# Side-chain swaps in an antibody Fv against the methylaspartate mutase sigma subunit

The surface covered by the antibody was a largely hydrophobic helical face of the methylaspartate mutase sigma subunit from Bacteroidota, together with the loop leading into that helix and a neighbouring strand and loop. All structures and binding effects described here were computed, not measured, and may be in error.

Target sequence: MKALALLTTVPSDAHNWNLIFMQLLLEENGFTVINLGPCVPYDLLASACLKHNPDVVVVSTINGHGFIEGKALITETRKVPGLADTPFFIGGKLSTDATLSHLYAVELELAGYRKAFNGGDGLPDFLQQLEQIKSRKTTLSVLPPPR

Starting Fv: VH: QVQLQQSGPGLVKPSGTLSLTCAVSGASISSFSLSSWVRQSPGRGLEWIGGIFNSRITKYSPSLKSRVTMSVDQPKNQFSLHLTSVTAADTAVYYCARPDEDPEYWGQGTLVTVSS VL: DIQLTQSPSSLSVSVGDRVTITCRASQAIYKFLAWYQQKPGKAPKLLLYAADILQSGVPSRFSGSGSGTDFTLTISSLQPEDFATYYCQHIYYHMFFGGGTKVEIK

Antibody residues carry the prefix H: (heavy chain) or L: (light chain), and target residues have no prefix. Numbering runs sequentially along each chain and follows no antibody scheme. Each variant was made from, and compared with, the best design up to that point, called the baseline.

## H:F53M

The H:F53M variant scored far below the starting design, which remained the baseline. In CDR-H2, the phenylalanine had lain against W17, I20, F21 and L24 on the target helix. The methionine variant could not be placed reliably, so its contacts were unknown. A flexible chain was probably a poor substitute for a broad, rigid ring on this patch.

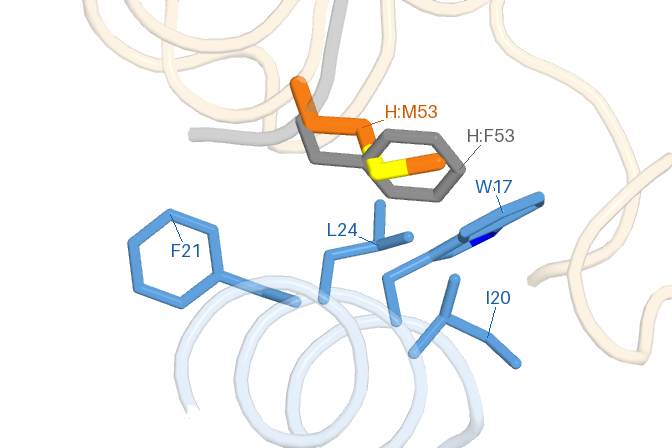
H:F53M with target W17, I20, F21 and L24, showing the old side chain in gray, the new one in orange and target residues in blue. Each close-up shows one of several predicted models, with close polar atoms joined by dashes; only those that persist from model to model count as bonds in the text.

## L:Y93F

With L:Y93F, the design scored below the baseline, and the swap was dropped. The CDR-L3 tyrosine had rested against Q23, whereas the variant yielded no dependable model of the complex. Because only the hydroxyl was removed, the result suggested that a polar tip suited this edge of the helix.

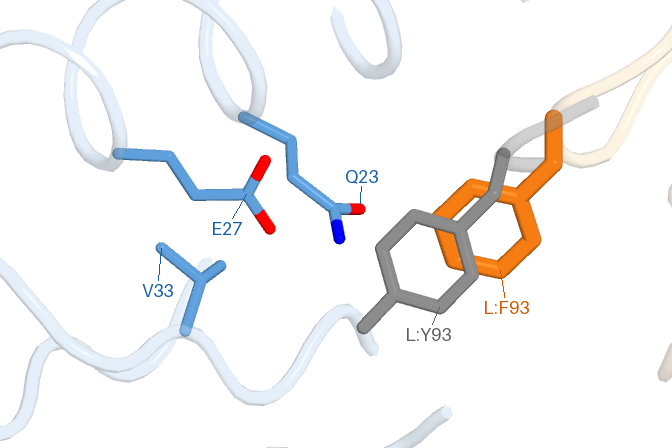
L:Y93F with target Q23, E27 and V33.

## H:N54Y

Swapping in tyrosine, H:N54Y, gave a variant that scored far below the baseline and was discarded. The CDR-H2 asparagine had touched F21, but the tyrosine's position was uncertain. Although aromatic rings often pair well, there may have been too little room for one here.

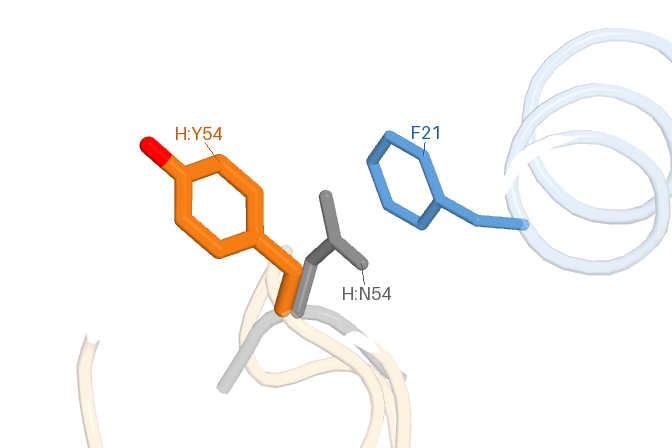
H:N54Y beside target F21, with the variant laid onto the earlier design's pose.

## H:I57F, H:E101D and L:Y92H

Together, H:I57F, H:E101D and L:Y92H scored far above the baseline, and all three were carried forward. In CDR-H2, H:F57 met the same residues as the isoleucine had (F21, L24, L25 and E28), perhaps covering them more fully. Shortening the CDR-H3 acid to H:D101 left it only grazing W17, against which the glutamate had packed. In CDR-L3, L:H92 replaced simple contact with Q23 by a hydrogen bond and also reached I20. The gain could not be assigned to any one swap.

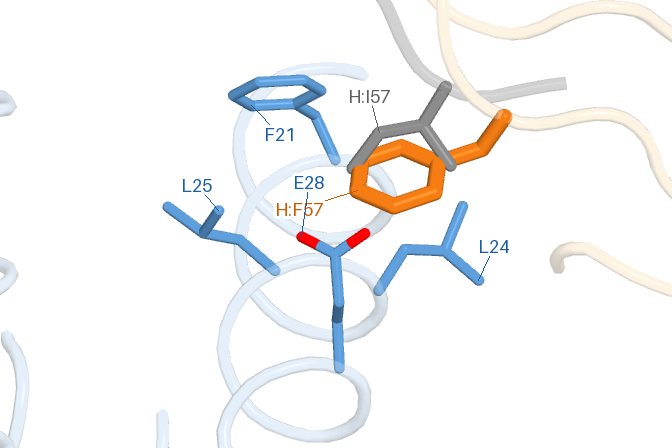
H:I57F with target F21, L24, L25 and E28.

## H:N54S

H:N54S scored about level with the baseline and was not kept. Serine touched F21 as asparagine had. Elsewhere, L:Y30 gained a hydrogen bond to the L36 backbone and L:I53 met C39, without net benefit. Set beside the tyrosine result, this suggested that small size mattered more here than the amide.

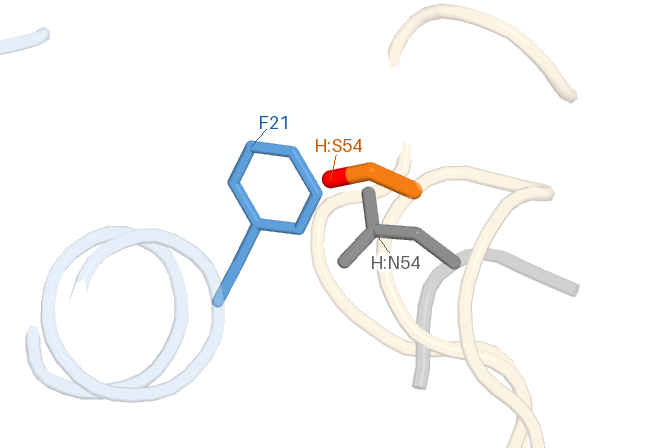
H:N54S beside target F21.

## H:R56I, L:F32Q and L:H92G

The variant combining H:R56I, L:F32Q and L:H92G scored on a par with the baseline, which was retained. Isoleucine in CDR-H2 kept the arginine's contact with F21 but lost its salt bridge to E28. In CDR-L1, phenylalanine had spanned L19, I20, N35, G37 and P38, whereas glutamine reached only G37. Glycine gave up the histidine's packing against I20 and hydrogen bond to Q23, merely brushing W17 and I20. The contacts did not explain why these losses cost so little.

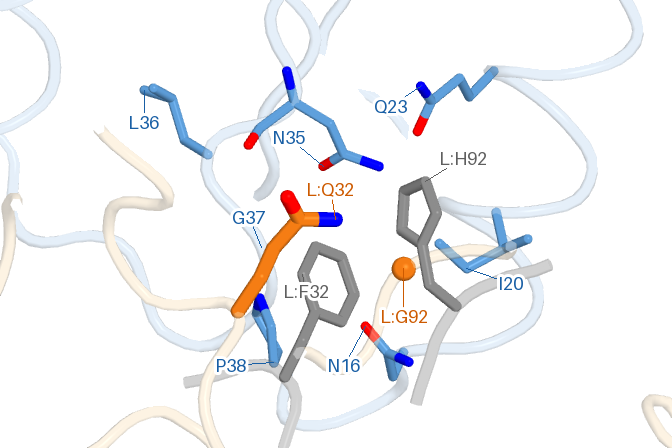
L:F32Q and L:H92G with target N16, I20, Q23, N35, L36, G37 and P38.

## L:M95L

L:M95L scored above the baseline and was adopted. Both side chains at this CDR-L3 position lay against W17, while L:H92 lost its contacts with I20 and Q23 in the new model. No added contact accounted for the gain, although the branched, less flexible leucine may have fitted the indole ring better.

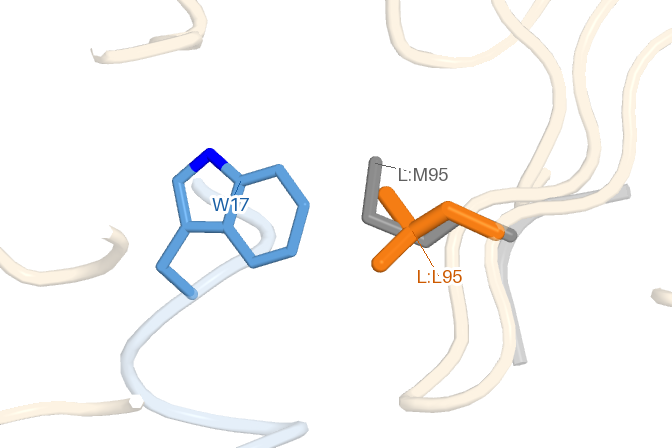
L:M95L beside target W17.

## L:I91T

The L:I91T variant scored above the baseline and replaced it. Isoleucine in CDR-L3 had simply packed against N16 and W17. Threonine kept the W17 contact and hydrogen-bonded to N16 through both its backbone and its side chain. Nearby, H:D101 and L:F32 came into contact with N16, and L:H92 returned to I20. A small hydroxyl-bearing residue plausibly suited the N16 amide better than a hydrocarbon did.

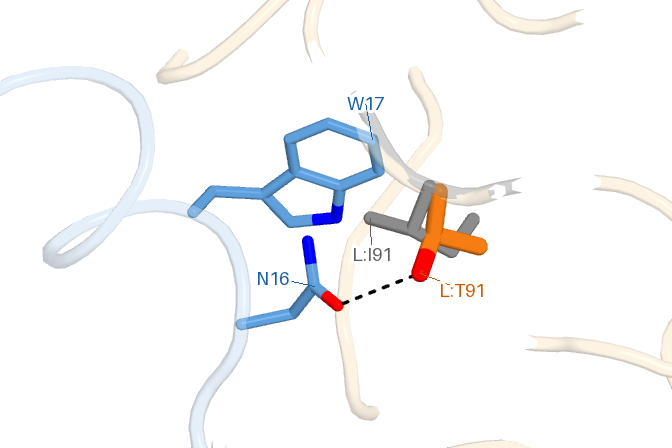
L:I91T with target N16 and W17.

## H:L34S

After the H:L34S swap, the design scored below the baseline, so leucine stayed. Either residue at this CDR-H1 position touched W17, and the variant even gained a hydrogen bond from the H:P99 backbone to W17. The likely cost was the smaller, more polar surface that serine offered the tryptophan.

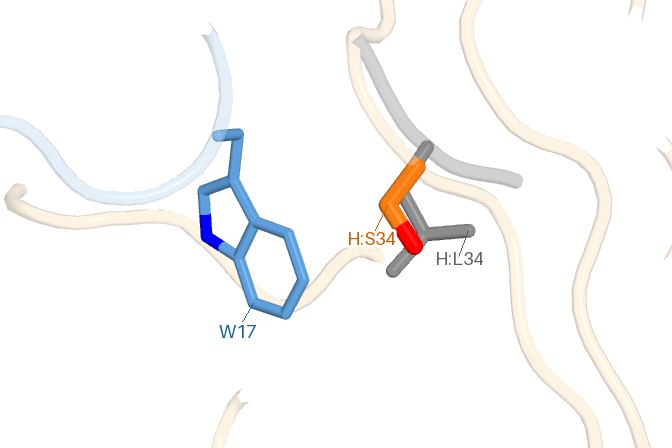
H:L34S beside target W17.

## H:F57L, H:P99I and H:D101N

Introduced together, H:F57L, H:P99I and H:D101N scored far below the baseline and were set aside. H:L57 still reached F21 and L24 but no longer L25 or E28. In CDR-H3, H:I99 touched W17 as proline had, while H:N101 kept the aspartate's contact with H15 and hydrogen bond to the N16 backbone but stopped packing against N16. H:K59 gained contact with L24. Reduced coverage of the helix, a less rigid loop or the lost charge could each have contributed.

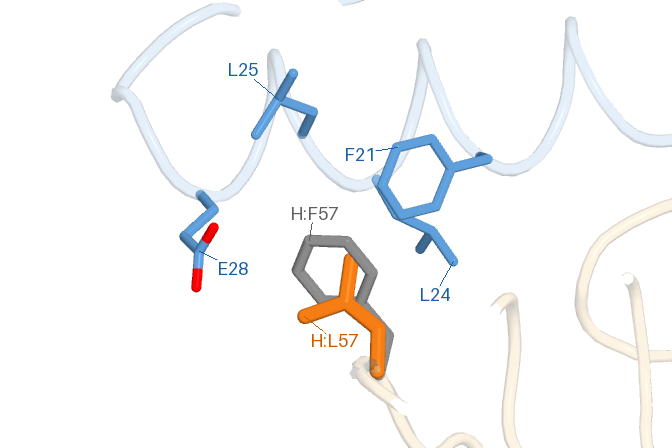
H:F57L with target F21, L24, L25 and E28.

## L:I53F

L:I53F scored much the same as the baseline and was not adopted. The CDR-L2 isoleucine had only skimmed A14 and C39, and phenylalanine settled against both, while H:D101 lost its packing against N16. Either the added contact at the rim was worth little, or the two changes offset each other.

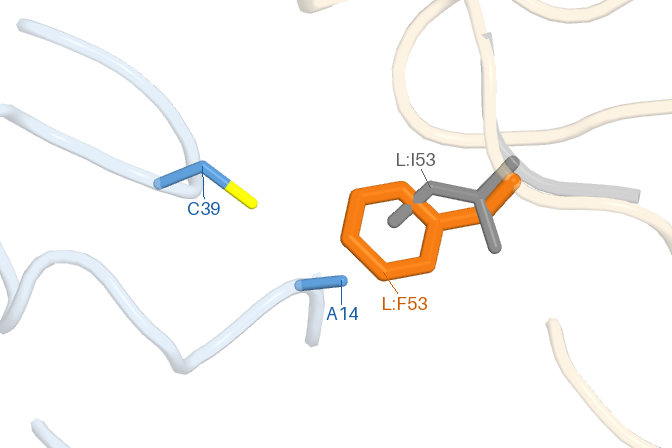
L:I53F with target A14 and C39.

## H:D100W

The baseline stayed in place after H:D100W, which scored roughly level with it. The CDR-H3 aspartate had made only glancing contact with W17. Tryptophan lay against N16 and W17, and its backbone hydrogen-bonded to W17. However, neighbouring H:D101 lost its contacts with H15 and N16, including the hydrogen bond, so the loop appeared to have traded one set of interactions for another.

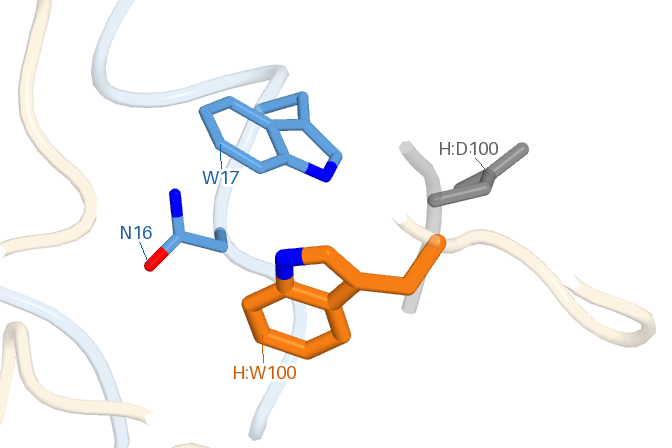
H:D100W with target N16 and W17.

## H:D101S, L:Y49M and L:Y93S

A variant carrying H:D101S, L:Y49M and L:Y93S scored far below the baseline and was discarded. Neither serine held a stable contact with the target. Previously, H:D101 had engaged H15 and N16, and L:Y93 had stretched across I20, Q23, L24 and E27, hydrogen-bonding to E27. In the framework, L:M49 met N16, whereas the tyrosine had just grazed A14. H:R56 also gained contact with F21, and H:D100 with W17. The loss of L:Y93 was a plausible contributor, given the L:Y93F result, but the effects were not separated.

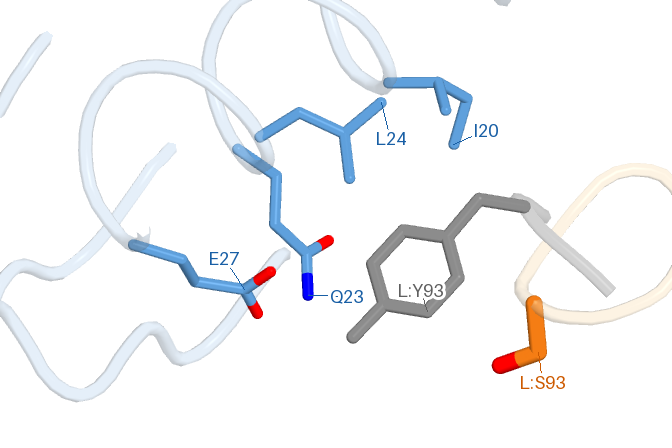
L:Y93S with target I20, Q23, L24 and E27.

## L:H92G

On its own, L:H92G scored about even with the baseline, and histidine was retained. Its packing against I20 and hydrogen bond to Q23 gave way to faint contact with W17 and I20. L:Y93 also lost its contacts with I20 and E27, including the hydrogen bond. As in the earlier variant containing this swap, the histidine seemed dispensable. The result also cautioned against attributing the value of L:Y93 to the E27 hydrogen bond alone.

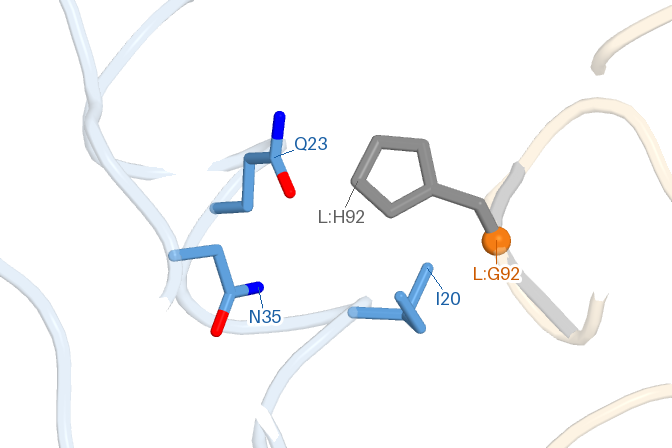
L:H92G with target I20, Q23 and N35.

## H:N54H

H:N54H scored far below the baseline and was dropped. Asparagine had sat against F21, and no trustworthy placement emerged for the histidine variant. With serine tolerated and both tyrosine and histidine strongly disfavored, the simplest inference was that a ring did not fit here.

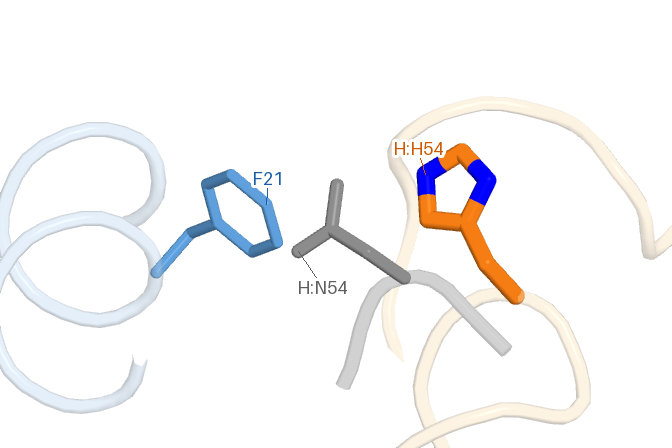
H:N54H beside target F21, with the variant laid onto the earlier design's pose.

## L:Y30N, L:A50V and L:T91H

The combination of L:Y30N, L:A50V and L:T91H scored far below the baseline and was not kept. The CDR-L1 tyrosine had covered N35 and L36, but asparagine scarcely reached N35. Valine in CDR-L2 kept the alanine's contact with P38 and added N16. L:H91 still touched W17 but lacked the threonine's hydrogen bonds to N16.

Elsewhere, L:K31 lost P38 and L:F32 lost N16 and P38. H:R56 met F21, and hydrogen bonds formed from the H:P99 backbone to W17 and from L:Y49 to the A14 backbone. Crowding and lost hydrogen bonds around N16 may have outweighed these gains, though no single swap could be blamed.

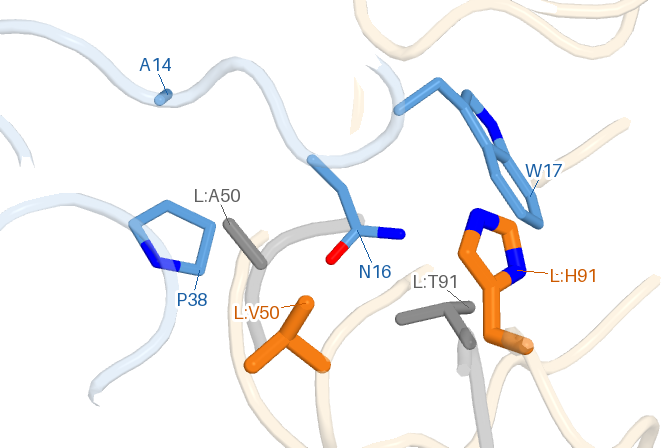
L:T91H and L:A50V with target A14, N16, W17 and P38.

## The design carrying H:I57F, H:E101D, L:I91T, L:Y92H and L:M95L

The best design overall was the baseline established by L:I91T. It scored far above the starting Fv, and its interface was predicted with confidence.

Final Fv: VH: QVQLQQSGPGLVKPSGTLSLTCAVSGASISSFSLSSWVRQSPGRGLEWIGGIFNSRFTKYSPSLKSRVTMSVDQPKNQFSLHLTSVTAADTAVYYCARPDDDPEYWGQGTLVTVSS VL: DIQLTQSPSSLSVSVGDRVTITCRASQAIYKFLAWYQQKPGKAPKLLLYAADILQSGVPSRFSGSGSGTDFTLTISSLQPEDFATYYCQHTHYHLFFGGGTKVEIK

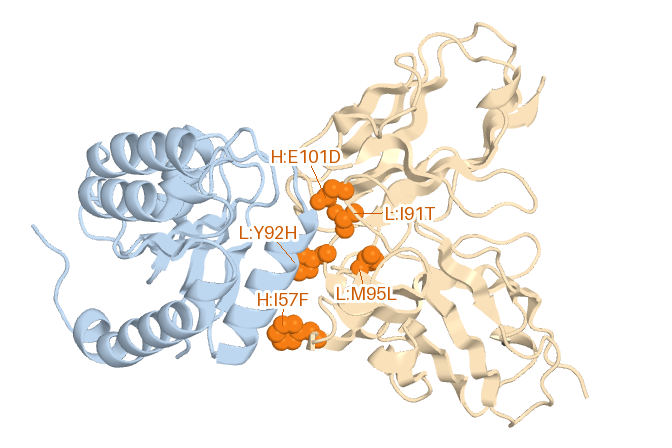
The whole final complex, with the target in pale blue, the binder in pale orange and side chains that differ from the start as orange spheres.

## What the predictions favored against this target

The predictions favored hydrophobic coverage of the helical face formed by W17, I20, F21, L24 and L25. Phenylalanine at H:53 was strongly preferred to methionine. Phenylalanine at H:57 also appeared suitable, although that position was only changed alongside others. Around W17, leucine was preferred to serine at H:34 and to methionine at L:95.

At the polar margins, the predictions favored hydroxyl-bearing residues: threonine at L:91 beside N16, and tyrosine at L:93 beside Q23 and E27. Aspartate at H:101 engaged H15 and N16, but its own contribution was never isolated.

The changes to avoid, by these predictions, were a ring at H:54, where asparagine or serine sufficed, and removal of the H:F53 ring, the L:Y93 hydroxyl or the nonpolar bulk of H:L34. Larger aromatics at L:53 and H:100 added contacts without improving predicted binding, and L:92 tolerated glycine, so contacts gained or lost were an unreliable guide on their own.